Biochemist: How does a binder hold a surface where glycines offer little but backbone, and positive and negative side chains sit side by side? That is the problem at this site on bacterial 6,7-dimethyl-8-ribityllumazine synthase, an enzyme of riboflavin biosynthesis.

The target sequence is: MQVHEILGEPTGGGRRVGVVVASFNRVITDGLLAGALEALEAAGTEQVTVVRVPGSLEVPLAARRLAQTGYDAVVAIGAVIKGETDHYEHVGSQSIAGIASVSLSSGVPVGNAILTVTEFEHARDRSLPGPANKGLEAAKAVLAMVDALEKIG

The starting binder, a nanobody, is: QVQLVESGGALVQPGGSLRLSCAASGFTIGIYRIRWYRQAPGKEREWVATIDETGSFIAYEDSVKGRFTISRDDARNTVYLQMNSLKPEDTAVYYCAKKNPPGGFNAHKLSWGQGTQVTVSS

Structure prediction before any mutation:
Amino acid sequence: MQVHEILGEPTGGGRRVGVVVASFNRVITDGLLAGALEALEAAGTEQVTVVRVPGSLEVPLAARRLAQTGYDAVVAIGAVIKGETDHYEHVGSQSIAGIASVSLSSGVPVGNAILTVTEFEHARDRSLPGPANKGLEAAKAVLAMVDALEKIG
Amino acid sequence: QVQLVESGGALVQPGGSLRLSCAASGFTIGIYRIRWYRQAPGKEREWVATIDETGSFIAYEDSVKGRFTISRDDARNTVYLQMNSLKPEDTAVYYCAKKNPPGGFNAHKLSWGQGTQVTVSS
Repeated sequence: MQVHEILGEPTGGGRRVGVVVASFNRVITDGLLAGALEALEAAGTEQVTVVRVPGSLEVPLAARRLAQTGYDAVVAIGAVIKGETDHYEHVGSQSIAGIASVSLSSGVPVGNAILTVTEFEHARDRSLPGPANKGLEAAKAVLAMVDALEKIG
Repeated sequence: QVQLVESGGALVQPGGSLRLSCAASGFTIGIYRIRWYRQAPGKEREWVATIDETGSFIAYEDSVKGRFTISRDDARNTVYLQMNSLKPEDTAVYYCAKKNPPGGFNAHKLSWGQGTQVTVSS
């Protein structure tokens, strides 16, 4: 049995990336945005468009429009913290399911940086500068996916 | 039959120029983003230049920036890569690829031409 391995590299050259960021929990989502932008810049991403939306439930529709416009990848940013909404479990699960649906239906990778946590500190820790920043991780992941999909053919 | 055909590759001396063509057959090139890639012997295929469907978004890999120019002529159903100040390290097979639009099973898939050989040697 021969094993052929494809590894996507997180390179941004010649690519346009959309970033959708929810305004709800802005201290957290701005930190995630900064991490995403840091990773996109380090990867040499040619153009980044940031779209601000009210909350995590509005993220999938904006991501869909960016995917339809011809962006190579989308990073989806939000923060859903237990106790800040009457329906936190629904907001978290439905927003994440929505961006997964956008990715599968469009073929455009949508990176998940929608945090769903029970404690504010957990969201803050993942939104600070550094390698644990979920926005940075999602941006690197989505660029790797673009490269991998091109290599799959 | 849907295909991309690259042409214009040649043997050229360092400092010379070539113009590559990527002609579309069986489809309209104007609705697609076009990417140029190159592959030197023993190396992975690498991205060189991109032009979007409107011609307003254009990007180049750092080593070719300022020397290569991508353009499109949708009336002739063709995308061009003008290569100036060629160097031996530009030696490669050059491929153009179209990116499938979003939606459906093959969204964003790259479709490749057969390639054209560029050799820069004294």

Structural biologist: Every structure and outcome here is computed rather than measured, with each effect coming from a comparison of predicted interfaces. Numbering runs sequentially along each chain and follows no antibody scheme. Each step makes replacements in the parent sequence, meaning the best binder so far.

Biochemist: If the variant with Arg33Glu and Lys99Arg were made, would it lose grip on the target?

Structural biologist: Yes, its grip is predicted to loosen. The binder's Arg33 in CDR1 and Lys99 in CDR3 both form salt bridges with target Asp72. Arg33 also hydrogen-bonds to the backbone of target Gly70, although it lies near the like-charged target Arg16. The variant cannot be placed reliably. Glutamate probably repels the aspartate, but either replacement could contribute.

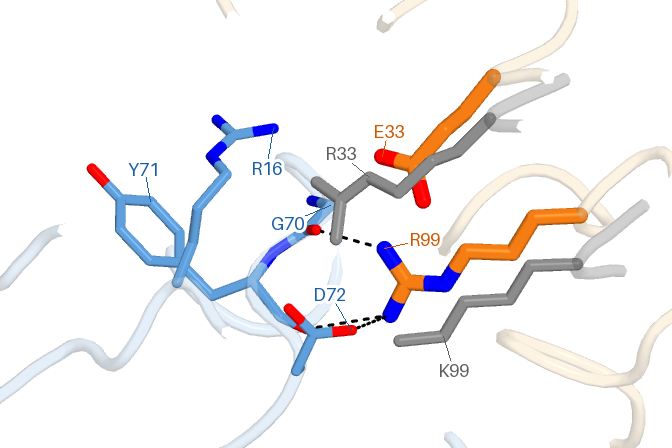
Arg33Glu and Lys99Arg near target Arg16, Gly70 and Asp72, with old side chains gray, new ones orange and target residues blue. Only one of the repeated predictions is pictured each time, with dashes for its possible hydrogen bonds; the text goes by what most predictions agree on, which may be fewer bonds.

Biochemist: Does the Gly103Leu variant bind more tightly than the parent sequence?

Structural biologist: No, predicted binding is weaker. Gly103 in CDR3 only grazes target Ser105 and Ser106, and no dependable arrangement emerges with leucine. The loop may need glycine's small size or backbone freedom here.

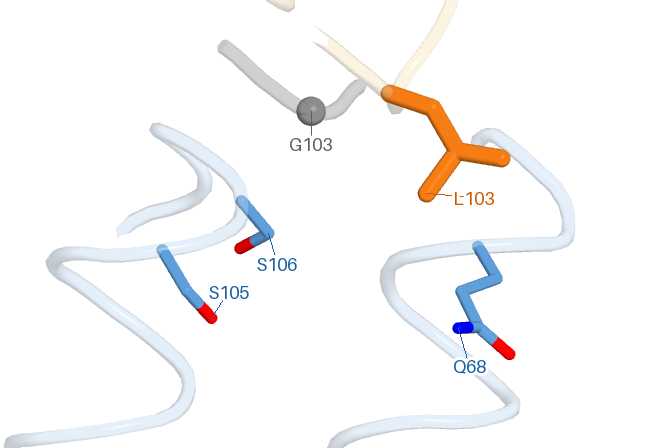
Gly103Leu, with the variant laid onto the parent's pose, near target Gln68, Ser105 and Ser106.

Biochemist: Would His108Asp be a gain or a loss for binding?

Structural biologist: A predicted loss. His108 in CDR3 rests against target Gly107 and Val108, whereas the aspartate variant's position is uncertain. A negative charge may be unwelcome near the acidic target residues Asp72 and Glu150.

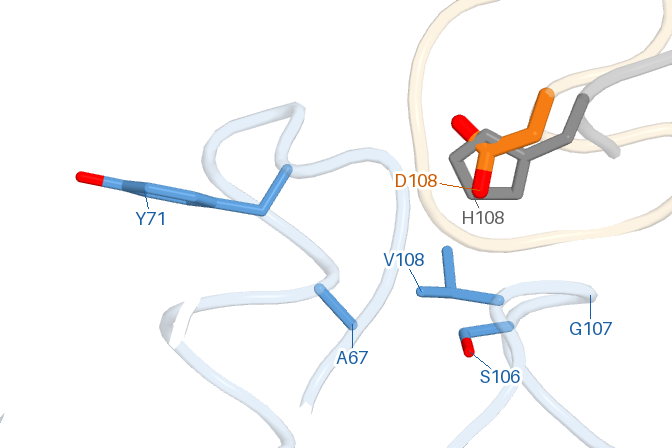
His108Asp beside target Ser106, Gly107 and Val108.

Biochemist: Does Gly103Leu combined with Lys109Pro leave affinity intact?

Structural biologist: No, computed affinity drops. Lys109 in CDR3 lies against target Gly153, and the variant gives no trustworthy contacts to compare. Proline restricts the backbone, but the leucine is already unfavorable alone, so proline's own effect is unclear.

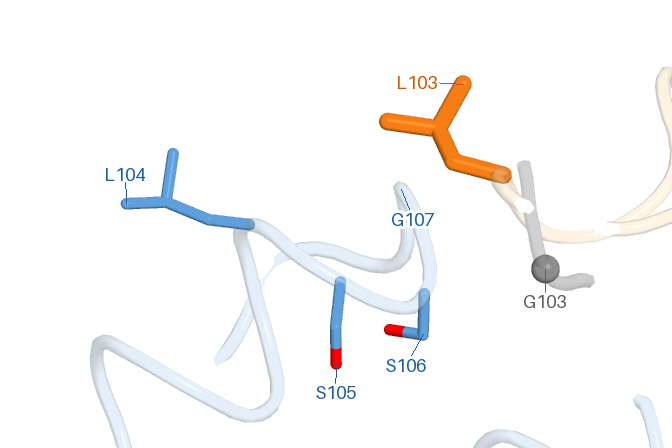
Gly103Leu beside target Leu104, Ser105, Ser106 and Gly107.

Biochemist: How do Asn100Gly and His108Asn affect the thermodynamic favorability of binding?

Structural biologist: It goes up in the prediction, and both join the parent sequence. CDR3 position 100 has no consistent target contact before or after. At binder position 108, histidine's packing gives way to hydrogen bonds from asparagine to the backbone of target Asp72 and Gly107, plus packing against target Leu149. A neutral amide can both donate and accept hydrogen bonds, which suits exposed backbone. That plausibly outweighs a new approach of binder Lys99 to the positive target Arg15, though this step does not separate the two replacements.

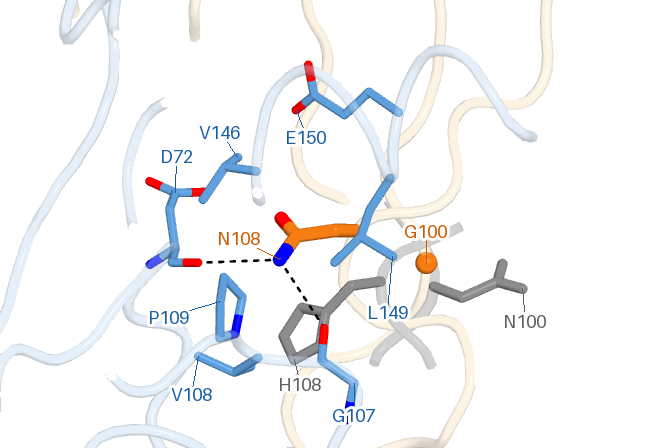
His108Asn and Asn100Gly, with target Asp72, Gly107, Val108 and Leu149.

Biochemist: After Ala59Lys and Phe105Gln, does the binder attach better than before?

Structural biologist: No, it is expected to attach far less well. Ala59 in CDR2 sits against target Glu46, and Phe105 in CDR3 skims the target from Leu104 to Gly107. Lysine might seem a natural partner for that glutamate, but no reliable complex supports the pairing. Crowding at the alanine's position or a change in CDR3 shape could be responsible.

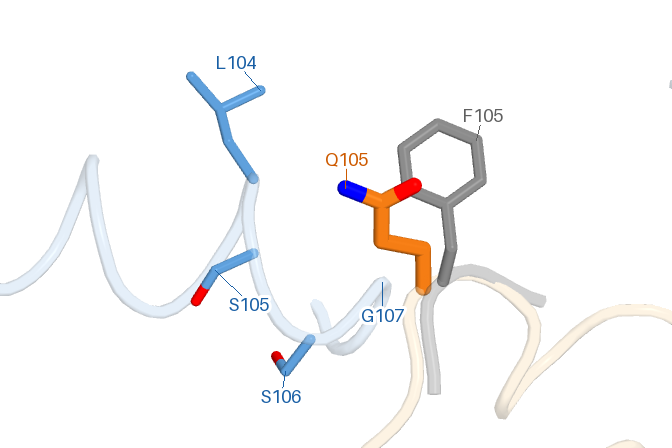
Phe105Gln alongside target Leu104, Ser105, Ser106 and Gly107.

Biochemist: Would a variant carrying Gly104Phe and Ala107Tyr lose grip?

Structural biologist: Yes, its modelled grip loosens. Both original CDR3 residues lightly touch the target around Ser106 and Gly107. The phenylalanine only brushes target Ser106, while the tyrosine hydrogen-bonds to the backbone of target Gly70 and packs against it and target Val108. These added contacts do not explain the loss; giving up glycine may cost more than they return.

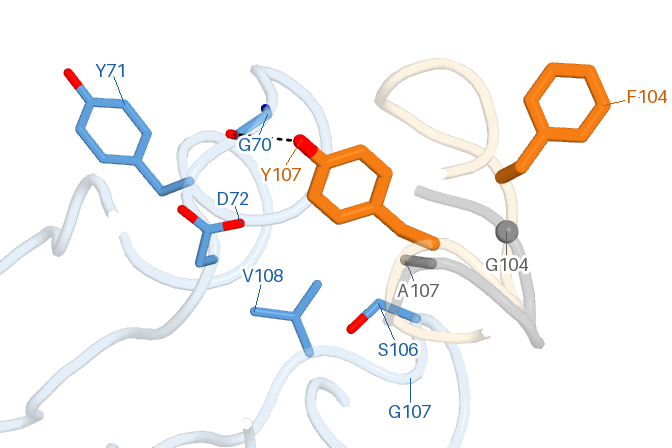
Ala107Tyr and Gly104Phe near target Gly70, Ser106, Gly107 and Val108.

Biochemist: With Gly104Thr and Asn108Phe, is binding tighter than for the parent sequence?

Structural biologist: No, it is predicted to be much weaker, with no convincing bound arrangement. Phenylalanine's side chain cannot make the asparagine's hydrogen bonds to target Asp72 and Gly107, and threonine adds a branched side chain where glycine passes close to target Ser106. Either could hurt.

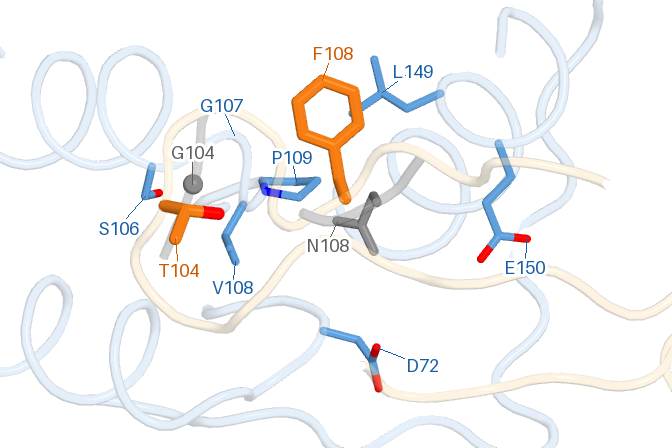
Asn108Phe and Gly104Thr, with target Asp72, Ser106, Gly107 and Leu149.

Biochemist: Is Arg33Asp with Ile58Leu a gain or a loss?

Structural biologist: A large computed loss, and the variant's placement is unresolved. Ile58 in CDR2 has no regular contact with the target, so suspicion falls on exchanging arginine's salt bridge to target Asp72 for a like charge. That fits the earlier glutamate variant, although neither acid is examined alone.

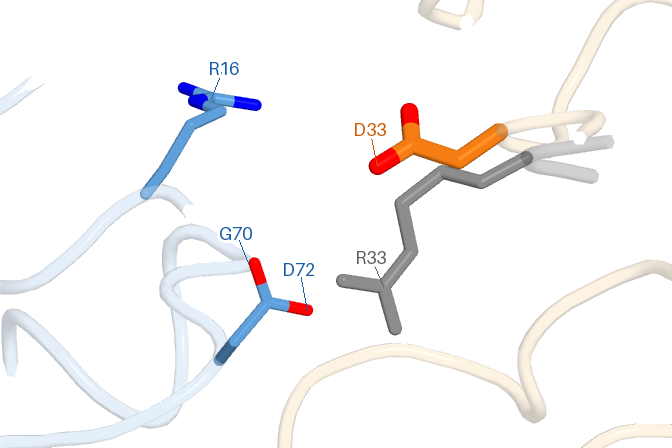
Arg33Asp near target Arg16, Gly70 and Asp72.

Biochemist: Does affinity survive Phe57Ile and Leu110Gly intact?

Structural biologist: No, predicted affinity drops sharply. Phe57 in CDR2 lies across target Gly14, Arg16 and Glu46, and Leu110 in CDR3 leans on target Glu150. The new contacts cannot be assigned, but isoleucine lacks the flat ring and glycine has no side chain, so packing probably suffers in both places. Even charged target residues offer carbon chains to pack against.

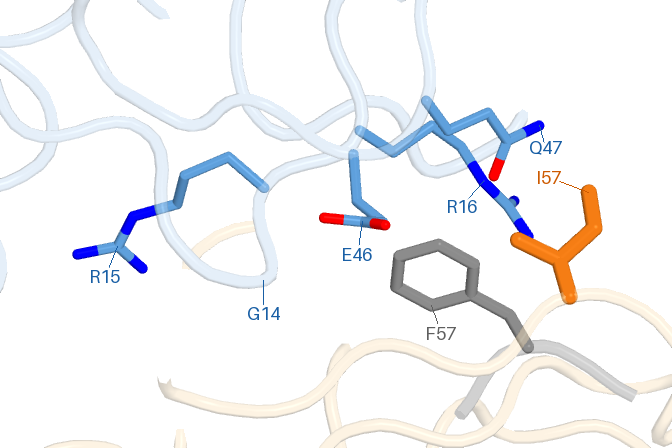
Phe57Ile beside target Gly14, Arg15, Arg16, Glu46 and Gln47.

Biochemist: What do Phe105Pro and Lys109Ala do to the favorability of binding?

Structural biologist: It is predicted to rise, and both are carried forward. Proline skims target Leu104 through Gly107 as phenylalanine does, and alanine keeps lysine's contact with target Gly153. The contacts therefore offer no explanation. Proline may steady CDR3 in a useful shape, but the credit belongs to the pair.

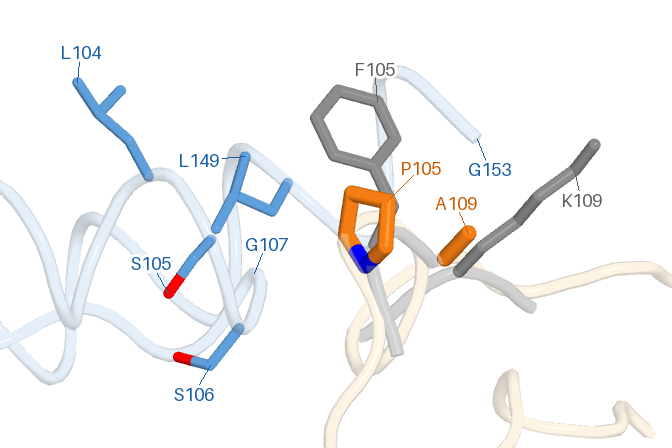
Phe105Pro and Lys109Ala, with target Leu104 through Gly107, Leu149 and Gly153.

Biochemist: Does the binder attach better after Gly103Tyr and Gly104Leu?

Structural biologist: No, modelled attachment is far poorer. Between them, these glycines graze target Ala67, Gln68 and Ser105 through Gly107. Neither larger residue keeps a steady contact, and binder Asn108 loses its hydrogen bond to the backbone of target Asp72. Bulk here seems to displace the loop and disturb an anchor further along it.

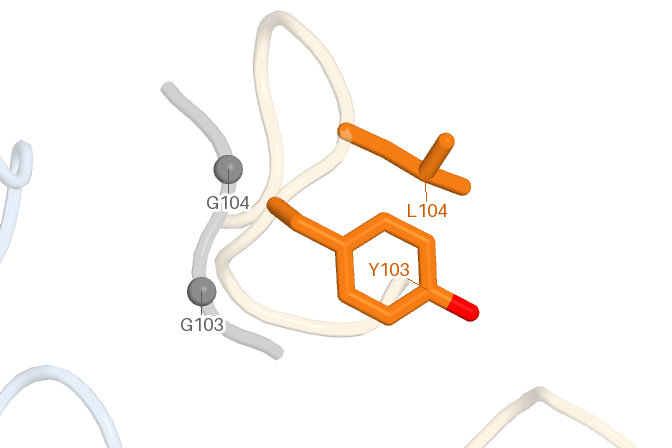
Gly103Tyr and Gly104Leu, with the old binder laid onto the new pose and no target residue near enough to draw.

Biochemist: Would Ile31Asp together with Gly104Tyr loosen the grip?

Structural biologist: Yes, a looser grip is expected. Position 31 in CDR1 makes no lasting contact with either side chain, and tyrosine brushes target Ser105 through Gly107 just as glycine does. The contacts leave the cause open, but every variant so far that replaces binder Gly104 fares worse, always alongside another replacement.

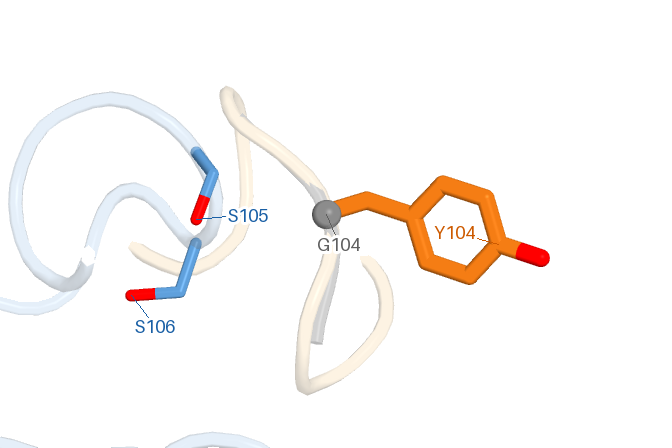
Gly104Tyr next to target Ser105 and Ser106.

Biochemist: Does the Pro102Gln variant bind more tightly than the parent sequence?

Structural biologist: No, predicted binding is essentially unchanged, so proline stays. Both residues at this CDR3 position rest against target Gly70, and glutamine adds a hydrogen bond to its backbone. The cost of ordering a flexible side chain and stripping away its water may cancel that benefit.

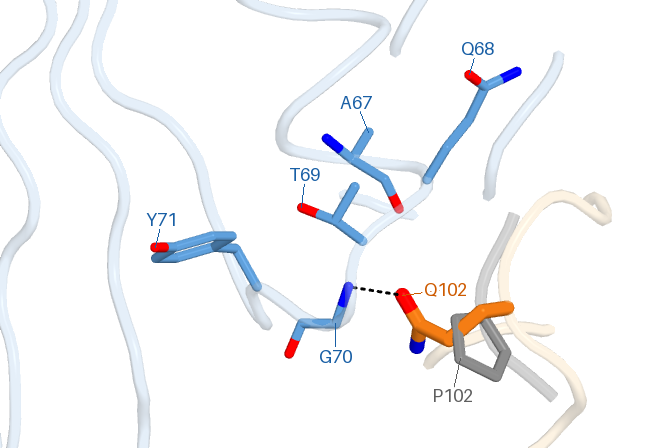
Pro102Gln beside target Ala67 through Tyr71, including Gly70.

Biochemist: Would Asn108Phe with Ala109Phe be a gain or a loss?

Structural biologist: A large predicted loss. Binder Asn108 hydrogen-bonds to the backbone of target Asp72 and Gly107, and in this parent its own backbone also bonds to that of target Glu150. Binder Ala109 touches target Gly153. With two rings there, no credible complex emerges. Both variants with phenylalanine at 108 fare badly, suggesting that hydrophobic bulk cannot stand in for the amide.

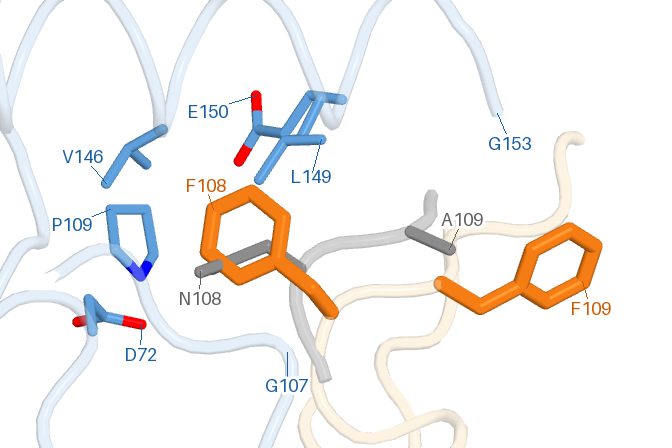
Asn108Phe and Ala109Phe, with target Asp72, Gly107, Leu149, Glu150 and Gly153.

Biochemist: Does Asp52Tyr leave affinity as it is?

Structural biologist: No, computed affinity actually increases, and tyrosine enters the parent sequence. Asp52 in CDR2 hardly reaches target Arg16. Tyrosine packs against target Arg16 and Asp72, and hydrogen-bonds to that aspartate and to the backbone of target Gly14. Nearby, binder Thr50 gains packing and a hydrogen bond with the same glycine, and binder Phe57 gains contact with target Arg15. A ring tipped with a hydroxyl seems to suit this patch by supplying reach, surface and polarity without charge.

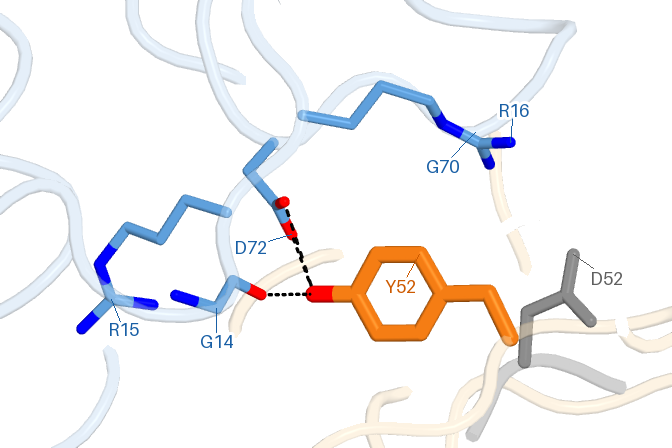
Asp52Tyr among target Gly14, Arg15, Arg16, Gly70 and Asp72.

Biochemist: How does Asn108His affect the thermodynamic favorability of binding?

Structural biologist: It falls steeply in the prediction. Histidine keeps the hydrogen bond to the backbone of target Asp72 and packs against target Asp72, Val146 and Leu149, but lacks the bond to target Gly107. The new contacts of binder Thr50 and Phe57 disappear, and binder Arg33 sits near target Arg16 again. This isolated replacement suggests that the compact asparagine, bridging two stretches of backbone, helps seat the whole binder.

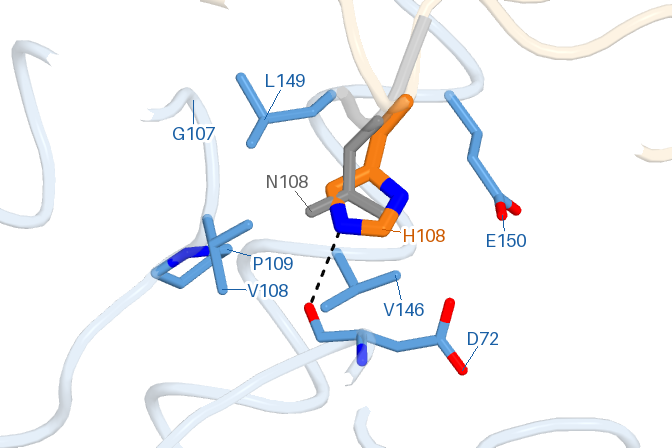
Asn108His near target Asp72, Gly107, Val146 and Leu149.

Biochemist: Which design ranks highest overall?

Structural biologist: The one carrying Asp52Tyr, Asn100Gly, Phe105Pro, His108Asn and Lys109Ala. Its predicted binding is far better than the starting design's, though confidence in the modelled interface is moderate.

Its sequence is: QVQLVESGGALVQPGGSLRLSCAASGFTIGIYRIRWYRQAPGKEREWVATIYETGSFIAYEDSVKGRFTISRDDARNTVYLQMNSLKPEDTAVYYCAKKGPPGGPNANALSWGQGTQVTVSS

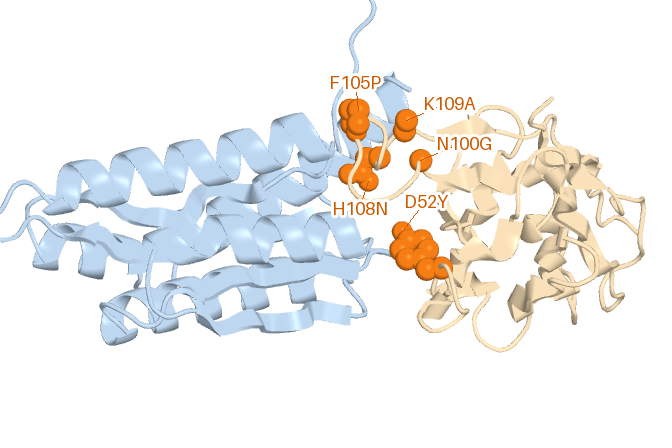
The whole final complex, with the target pale blue, the binder pale orange and side chains that differ from the start as orange spheres.

Biochemist: What does this target want from a binder?

Structural biologist: The predictions favor neutral side chains that hydrogen-bond to its exposed backbone while packing closely. The best evidence is for binder Asn108, bridging target Asp72 and Gly107, and binder Tyr52, linking target Gly14 and Asp72. Around them, binder Arg33 and Lys99 supply positive charge to target Asp72, with the lysine also reaching target Glu150, while binder Glu53 pairs with target Arg16. The binder's aromatic Trp47 and Phe57 cover the target loop around Gly14, and its Leu110 packs against target Glu150, though these supporting roles are not isolated.

In CDR3, the predictions favor glycine at 103 and 104, and proline at 105 paired with alanine at 109. They disfavor acids at binder positions 33 and 108, rings at 108, and larger residues in place of those two glycines, bearing in mind that several of these lessons rest on paired replacements.